Client: The target is a bacterial GIY-YIG domain-containing protein, possibly just one domain of it: MGVNVTISNLNCYCVPLVEADFKDIAAIYIILCVNSDKSWTVIDVGQSGELGERINNHDRIDCWKRKCLNNNIWVCIYPMPTLKYTKENRLKLESELRSKYHNLCGKR

The starting design is a 93-residue minibinder: NFPAEDKALAEKLIKEMEKAVADYKSGKLSKEEYSKALKAKAKILLALVEKRPSPEFQNMANQIRLFLYSFENDSLKEAQAFFNSLRKFFRSQ

The two are predicted to dock like this:
């Protein structure tokens, strides 16, 4: 159960991090810090071929907490099933999205 | 452009949600009645906003969707912060 949110013209499915229980699908993920007035900022963008495993043991969680002091962190996914999209497609989209935002977690 | 009648309806709905907060604080509404009132009114606001393709309206639609998902877990102060954001948005239209 979650929320459909459009981020950079992508229709994403979003849930609070504490409620996240994703299957291991191939996807772009976008991490949001959601404010009390329901405005939000993007604090990270990544990709994974196995999303559930990636989110459950993500090495950037400490960075997300530092960039979101209210701790209202959300995970948004944009599915890119491997029947339709290559890993190169996901990497290219990840790179394009990361270039649109400032002060993201992770290198680049 | 956003029609004046839709703007007036949106401003009315915001006032009604603020009244529901006041009535809940005072004990005139149960938590269930409060939640039902906010949910119903926010759904109407979403319907007014989500039809419009502009980035500003799409972003406000996203904020309303986030509110609908999480508002029962929000403090009344957090709910008022959202109402203030709605009011600012519609005043600018």
């Amino acid at each position: 159960m979650g929320v459909n949110v459009t981020i950079s013209n992508l229709n994403c499915y979003c849930v609070p991090l504490v409620e996240a229980d994703f299957k291991d699908i191939a996807a772009i993920y976008i991490i949001l810090c959601v404010n009390s007035d329901k405005s939000w900022t993007v604090i990270d963008v990544g990709q994974s071929g196995e999303l559930g495993e990636r989110i459950n043991n993500h090495d950037r969680i400490d960075c997300w907490k530092r960039k979101c002091l209210n701790n209202n962190i959300w995970v948004c996914i944009y599915p890119m099933p491997t029947l339709k999209y290559t890993k190169e497609n996901r990497l290219k989209l990840e790179s394009e999205l990361r270039s649109k935002y400032h002060n993201l977690c992770g290198k680049r | 452009n956003f029609p004046a009648e839709d703007k007036a309806l949106a401003e009315k709905l915001i006032k009604e949600m603020e009244k529901a907060v006041a009535d809940y604080k005072s004990g005139k509404l149960s938590k269930e009645e409060y939640s039902k009132a906010l949910k119903a009114k926010a759904k109407i606001l979403l319907a007014l906003v989500e039809k419009r393709p502009s980035p500003e309206f799409q972003n406000m639609a996203n904020q309303i969707r986030l509110f609908l998902y999480s508002f029962e877990n929000d403090s009344l102060k957090e709910a008022q912060a959202f109402f203030n954001s709605l009011r600012k948005f519609f005043r600018s239209q």

Where do they meet?

Consultant: The site spans the target's N-terminal residues M1 to T6, a nearby patch with P16, E19 and W74, and the loop and strand from S36 to W40. The binder covers it with helices 3 and 4 and the loop between them. All structures and binding changes here are computed, with none measured in the lab.

Client: In binder helix 4, E78 rests against target S36. Does E78L retain, exceed or fall short of the binding of the parent, our best design so far?

Consultant: It falls far short in the prediction, and the model finds no reliable way to dock it. Leucine may be too greasy beside a polar loop.

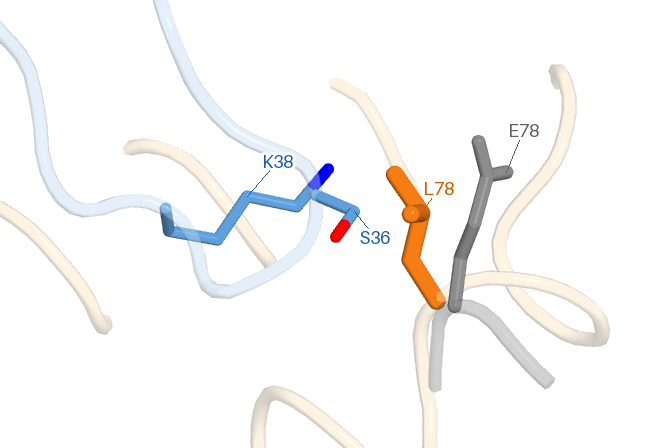
E78L near target S36 and K38, laid onto the parent's pose, with the old side chain gray, the new one orange and target residues blue. Only one of the repeated predictions is pictured each time, with dashes for its possible hydrogen bonds; the text goes by what most predictions agree on, which may be fewer bonds.

Client: Binder F82, also in helix 4, lies against target D37 and K38. Does F82W outperform the parent?

Consultant: No, it is predicted to underperform. Tryptophan touches the same pair, but binder Q63 loses its hydrogen bond to the D37 backbone, while binder L66 and A81 lose contact with K38 and D37, respectively. The larger ring probably crowds the loop.

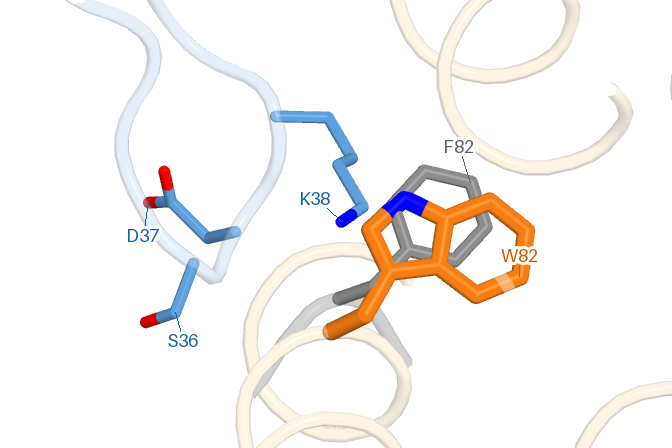
F82W with target S36, D37 and K38.

Client: At the same position, does F82D help or hurt?

Consultant: It hurts predicted binding badly, leaving no trustworthy pose. Aspartate gives up the nonpolar surface and would bring a negative charge close to target D37, which may repel it.

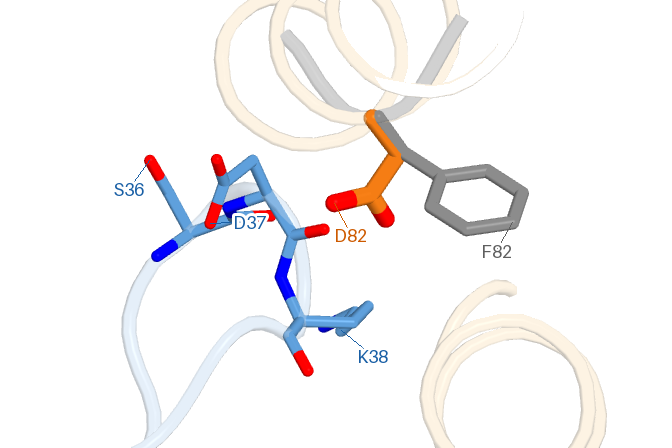
F82D laid onto the parent's pose, near target S36, D37 and K38.

Client: Would you expect F82Y to improve, impair or maintain binding?

Consultant: It likely impairs binding severely, and the docking becomes uncertain. Tyrosine adds only a hydroxyl, so perhaps there is no room or hydrogen-bond partner for it at the ring's tip.

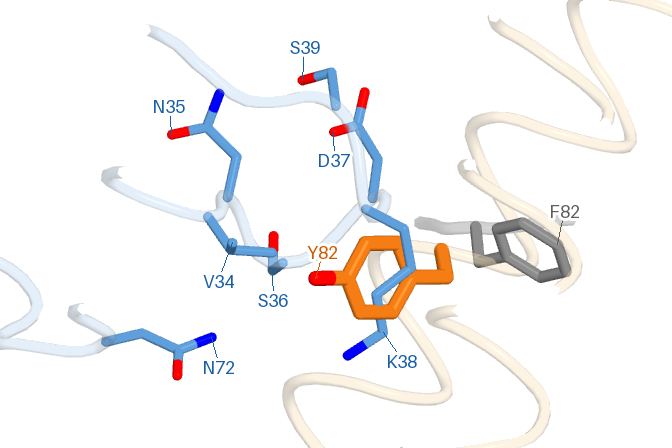
F82Y laid onto the parent's pose, with target V34 through S39 and N72.

Client: Binder Y69, in helix 3, contacts target M1, G2, V3, P16, E19 and W74, hydrogen bonding to E19 and the M1 backbone. How does Y69E compare with the parent?

Consultant: Its predicted binding falls far short, with no dependable pose. Glutamate cannot supply the ring's broad packing surface, and its charge would probably clash with E19.

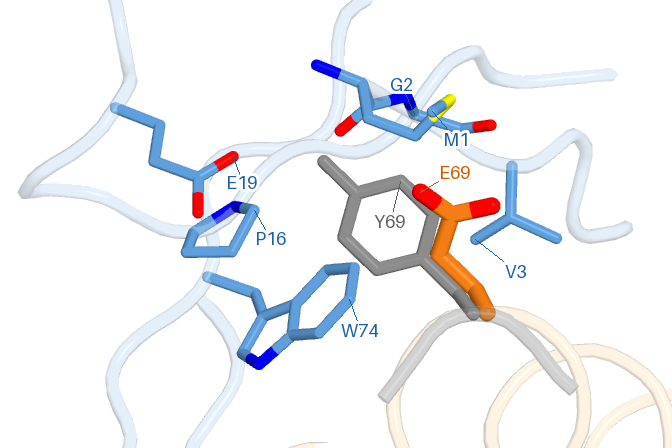
Y69E with target M1, G2, V3, P16, E19 and W74.

Client: Back at binder E78, beside target S36, does E78Q beat the parent?

Consultant: No, predicted performance is on par, so E78 stays. Glutamine keeps the S36 contact. Given the leucine result, polarity and shape seem to matter more here than charge.

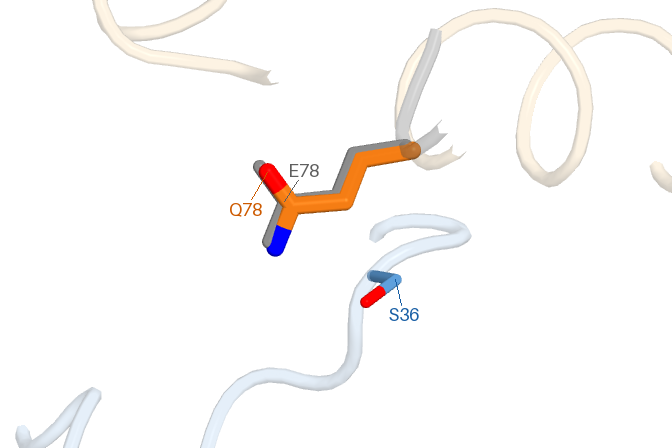
E78Q beside target S36.

Client: Does Y69H, a different ring against the target's N-terminal patch, help or hurt?

Consultant: It hurts greatly in the model, which cannot place the binder with confidence. Histidine is shorter and more polar, and probably cannot match both tyrosine's packing and its hydrogen bonds.

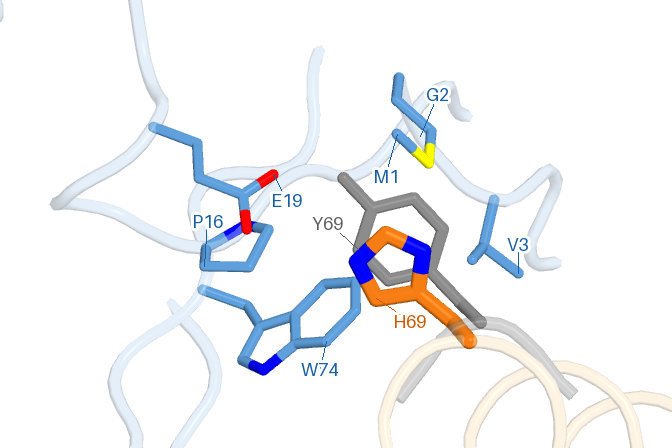
Y69H with target M1, G2, V3, P16, E19 and W74.

Client: Binder F67, in helix 3, leans on target K38. What would you estimate for F67R?

Consultant: It likely impairs binding by a wide margin, and no convincing complex emerges. A phenyl ring can lie along lysine's hydrocarbon stem, whereas arginine would set one positive charge against another.

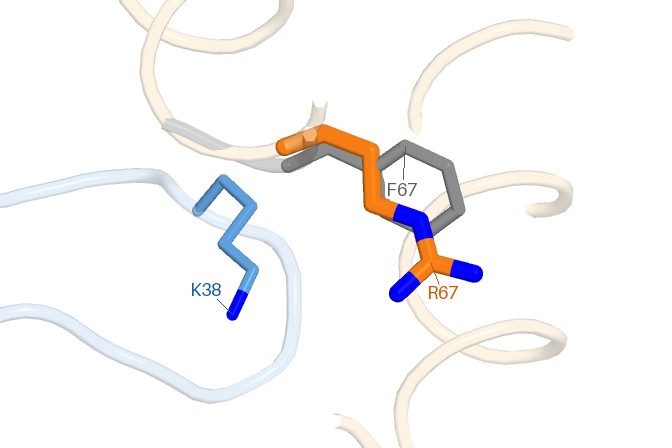
F67R beside target K38.

Client: Binder K77, in helix 4, has no consistent target contact. Where does K77E stand against the parent?

Consultant: It retains about the same predicted binding and is not adopted. Glutamate makes no lasting contact either, which probably explains why reversing the charge matters so little.

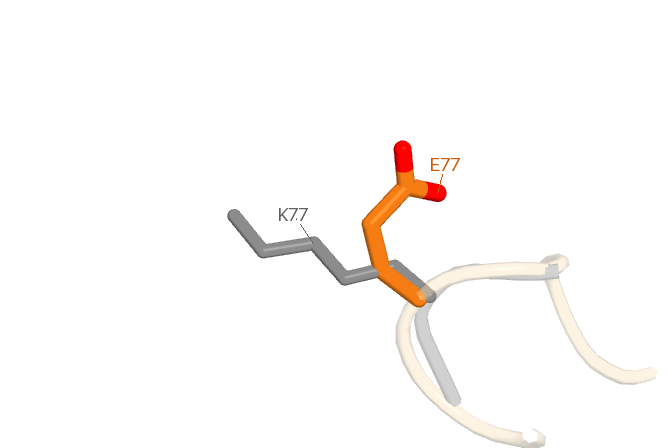
K77E, with no target residue near enough to be drawn.

Client: Binder D74, in the connecting loop, forms a salt bridge with target K38. Is D74R an improvement?

Consultant: No, it is predicted to do far worse, without a credible pose. The mutation presumably turns attraction to K38 into repulsion.

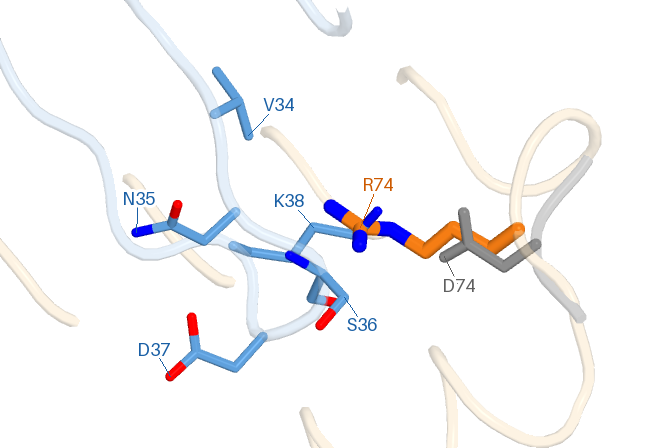
D74R laid onto the parent's pose, with target V34 through K38.

Client: Does E78P, at the binder position touching target S36, help or hurt?

Consultant: It hurts sharply in the prediction, and the binding mode is left unresolved. Proline removes the polar side chain and restricts the backbone, possibly disturbing helix 4.

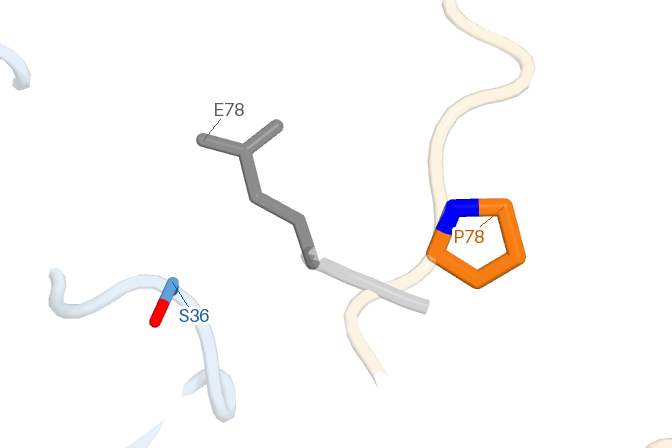
E78P laid onto the parent's pose, near target S36.

Client: What do you expect from D74S, at the binder's salt bridge to target K38?

Consultant: It likely impairs binding, though less than arginine does. Serine only grazes K38, and the salt bridge is gone. Together, the two designs suggest that losing the attraction is costly and reversing it costlier.

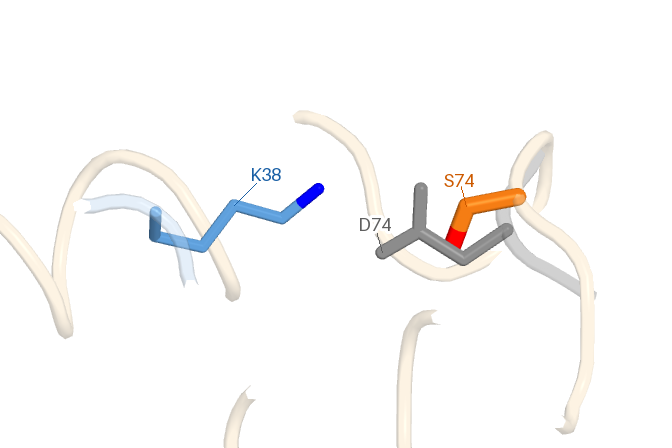
D74S near target K38.

Client: Returning to binder F82, against target D37 and K38, does F82V exceed, retain or fall short of the parent's binding?

Consultant: It roughly retains it in the model, so F82 stays. Valine still meets both residues, although binder F67 loses contact with K38 and Y69 no longer packs against E19. The position seems to accept a nonpolar side chain no larger than phenylalanine.

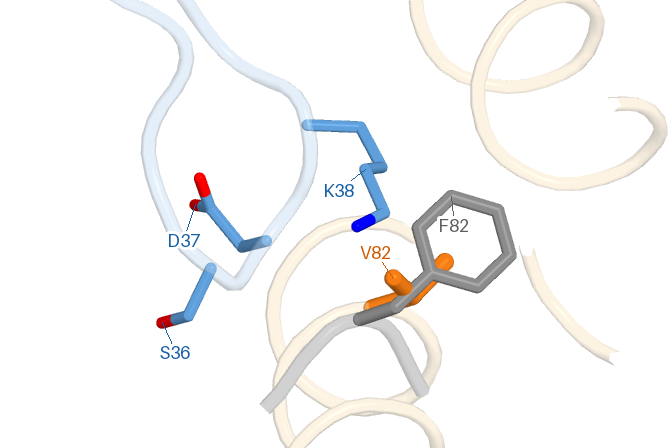
F82V with target S36, D37 and K38.

Client: Binder Q63, in helix 3, hydrogen bonds to the backbone of target D37 and touches K38 and S39. Does Q63R outperform the parent?

Consultant: Yes, it is predicted to, and it becomes the new parent. Arginine preserves those contacts and adds a salt bridge to D37, while binder A81 loses contact with that residue. The new charge pair is the likely source of the gain.

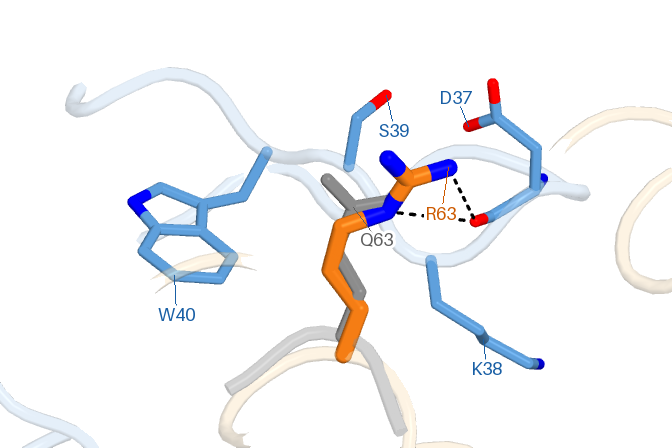
Q63R with target D37, K38, S39 and W40.

Client: In this parent, binder L66 in helix 3 sits against target V5, K38, W40 and W74. Does L66I help or hurt?

Consultant: It helps predicted binding and is carried forward with Q63R. Isoleucine keeps V5, K38 and W74 but loses W40. Its branching may suit this largely nonpolar surface, though the contacts alone don't explain the gain.

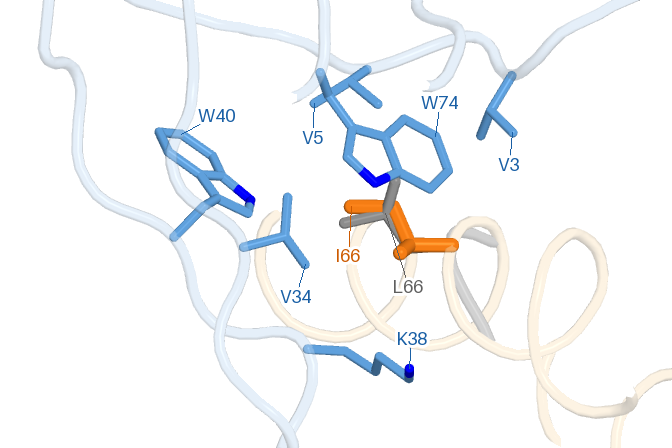
L66I with target V3, V5, V34, K38, W40 and W74.

Client: Binder R65, also in helix 3, only brushes target V3 and N4. What is your estimate for R65E?

Consultant: It likely improves binding, and it joins the other two mutations in the parent. Glutamate is just as marginal at V3 and N4, while binder A81 gains contact with target S36. A change in overall charge or a small shift in seating might be responsible, but no direct contact accounts for it.

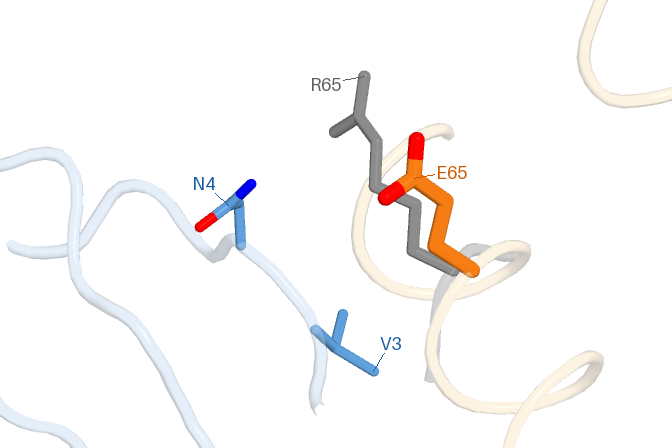
R65E near target V3 and N4.

Client: Binder F67 still rests on target K38. How does F67I measure up to the parent?

Consultant: It falls far short in the prediction, with no reliable docking. Since both arginine and isoleucine fare poorly, the flat aromatic ring probably matters, beyond simply being nonpolar.

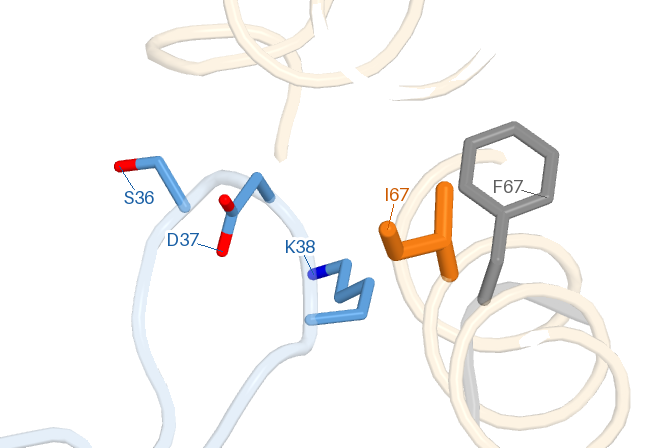
F67I laid onto the parent's pose, near target S36, D37 and K38.

Client: Binder E65 lightly touches target V3 and N4. Does E65D outperform the parent?

Consultant: No, predicted binding is on par, and E65 stays. The shorter aspartate skims only V3, suggesting that reach matters little here when the charge is kept.

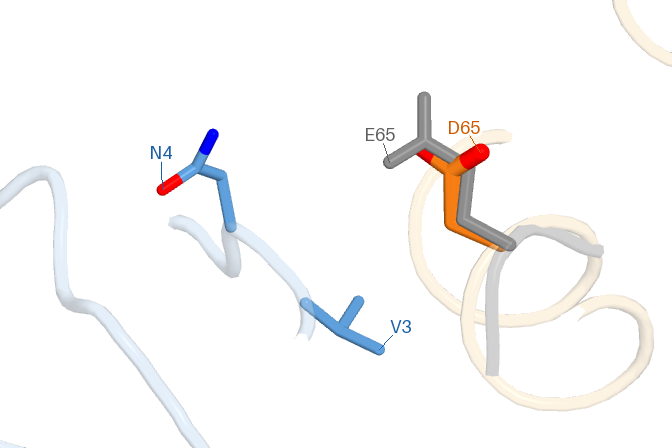
E65D near target V3 and N4.

Client: Which design is best overall?

Consultant: The one combining Q63R, R65E and L66I. Its predicted binding is far better than the starting design's, and its interface is modelled with confidence. Its sequence is: NFPAEDKALAEKLIKEMEKAVADYKSGKLSKEEYSKALKAKAKILLALVEKRPSPEFQNMANRIEIFLYSFENDSLKEAQAFFNSLRKFFRSQ

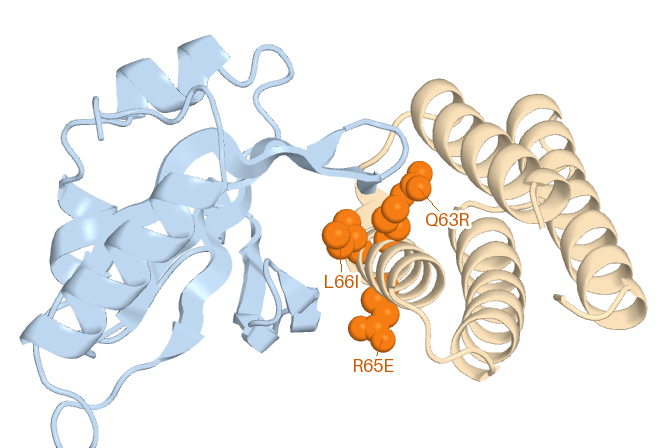
The final complex, with the target pale blue, the binder pale orange and the side chains that differ from the start as orange spheres.

Client: So what does this target want from a binder?

Consultant: The predictions favor surrounding target K38: an aromatic ring at binder position 67, aspartate at 74 for the salt bridge, a hydrogen bond from S70, and nonpolar packing from isoleucine at 66 and phenylalanine or valine at 82. They also favor arginine at 63 to pair with target D37, and tyrosine at 69 to cover the N-terminal patch and hydrogen bond to M1 and E19. At the edges, glutamate or glutamine suits position 78, and an acidic residue suits 65.

They argue against positive charge at 67 or 74, giving up the ring at 67 or the acid at 74, glutamate or histidine at 69, leucine or proline at 78, and anything polar or larger than phenylalanine at 82.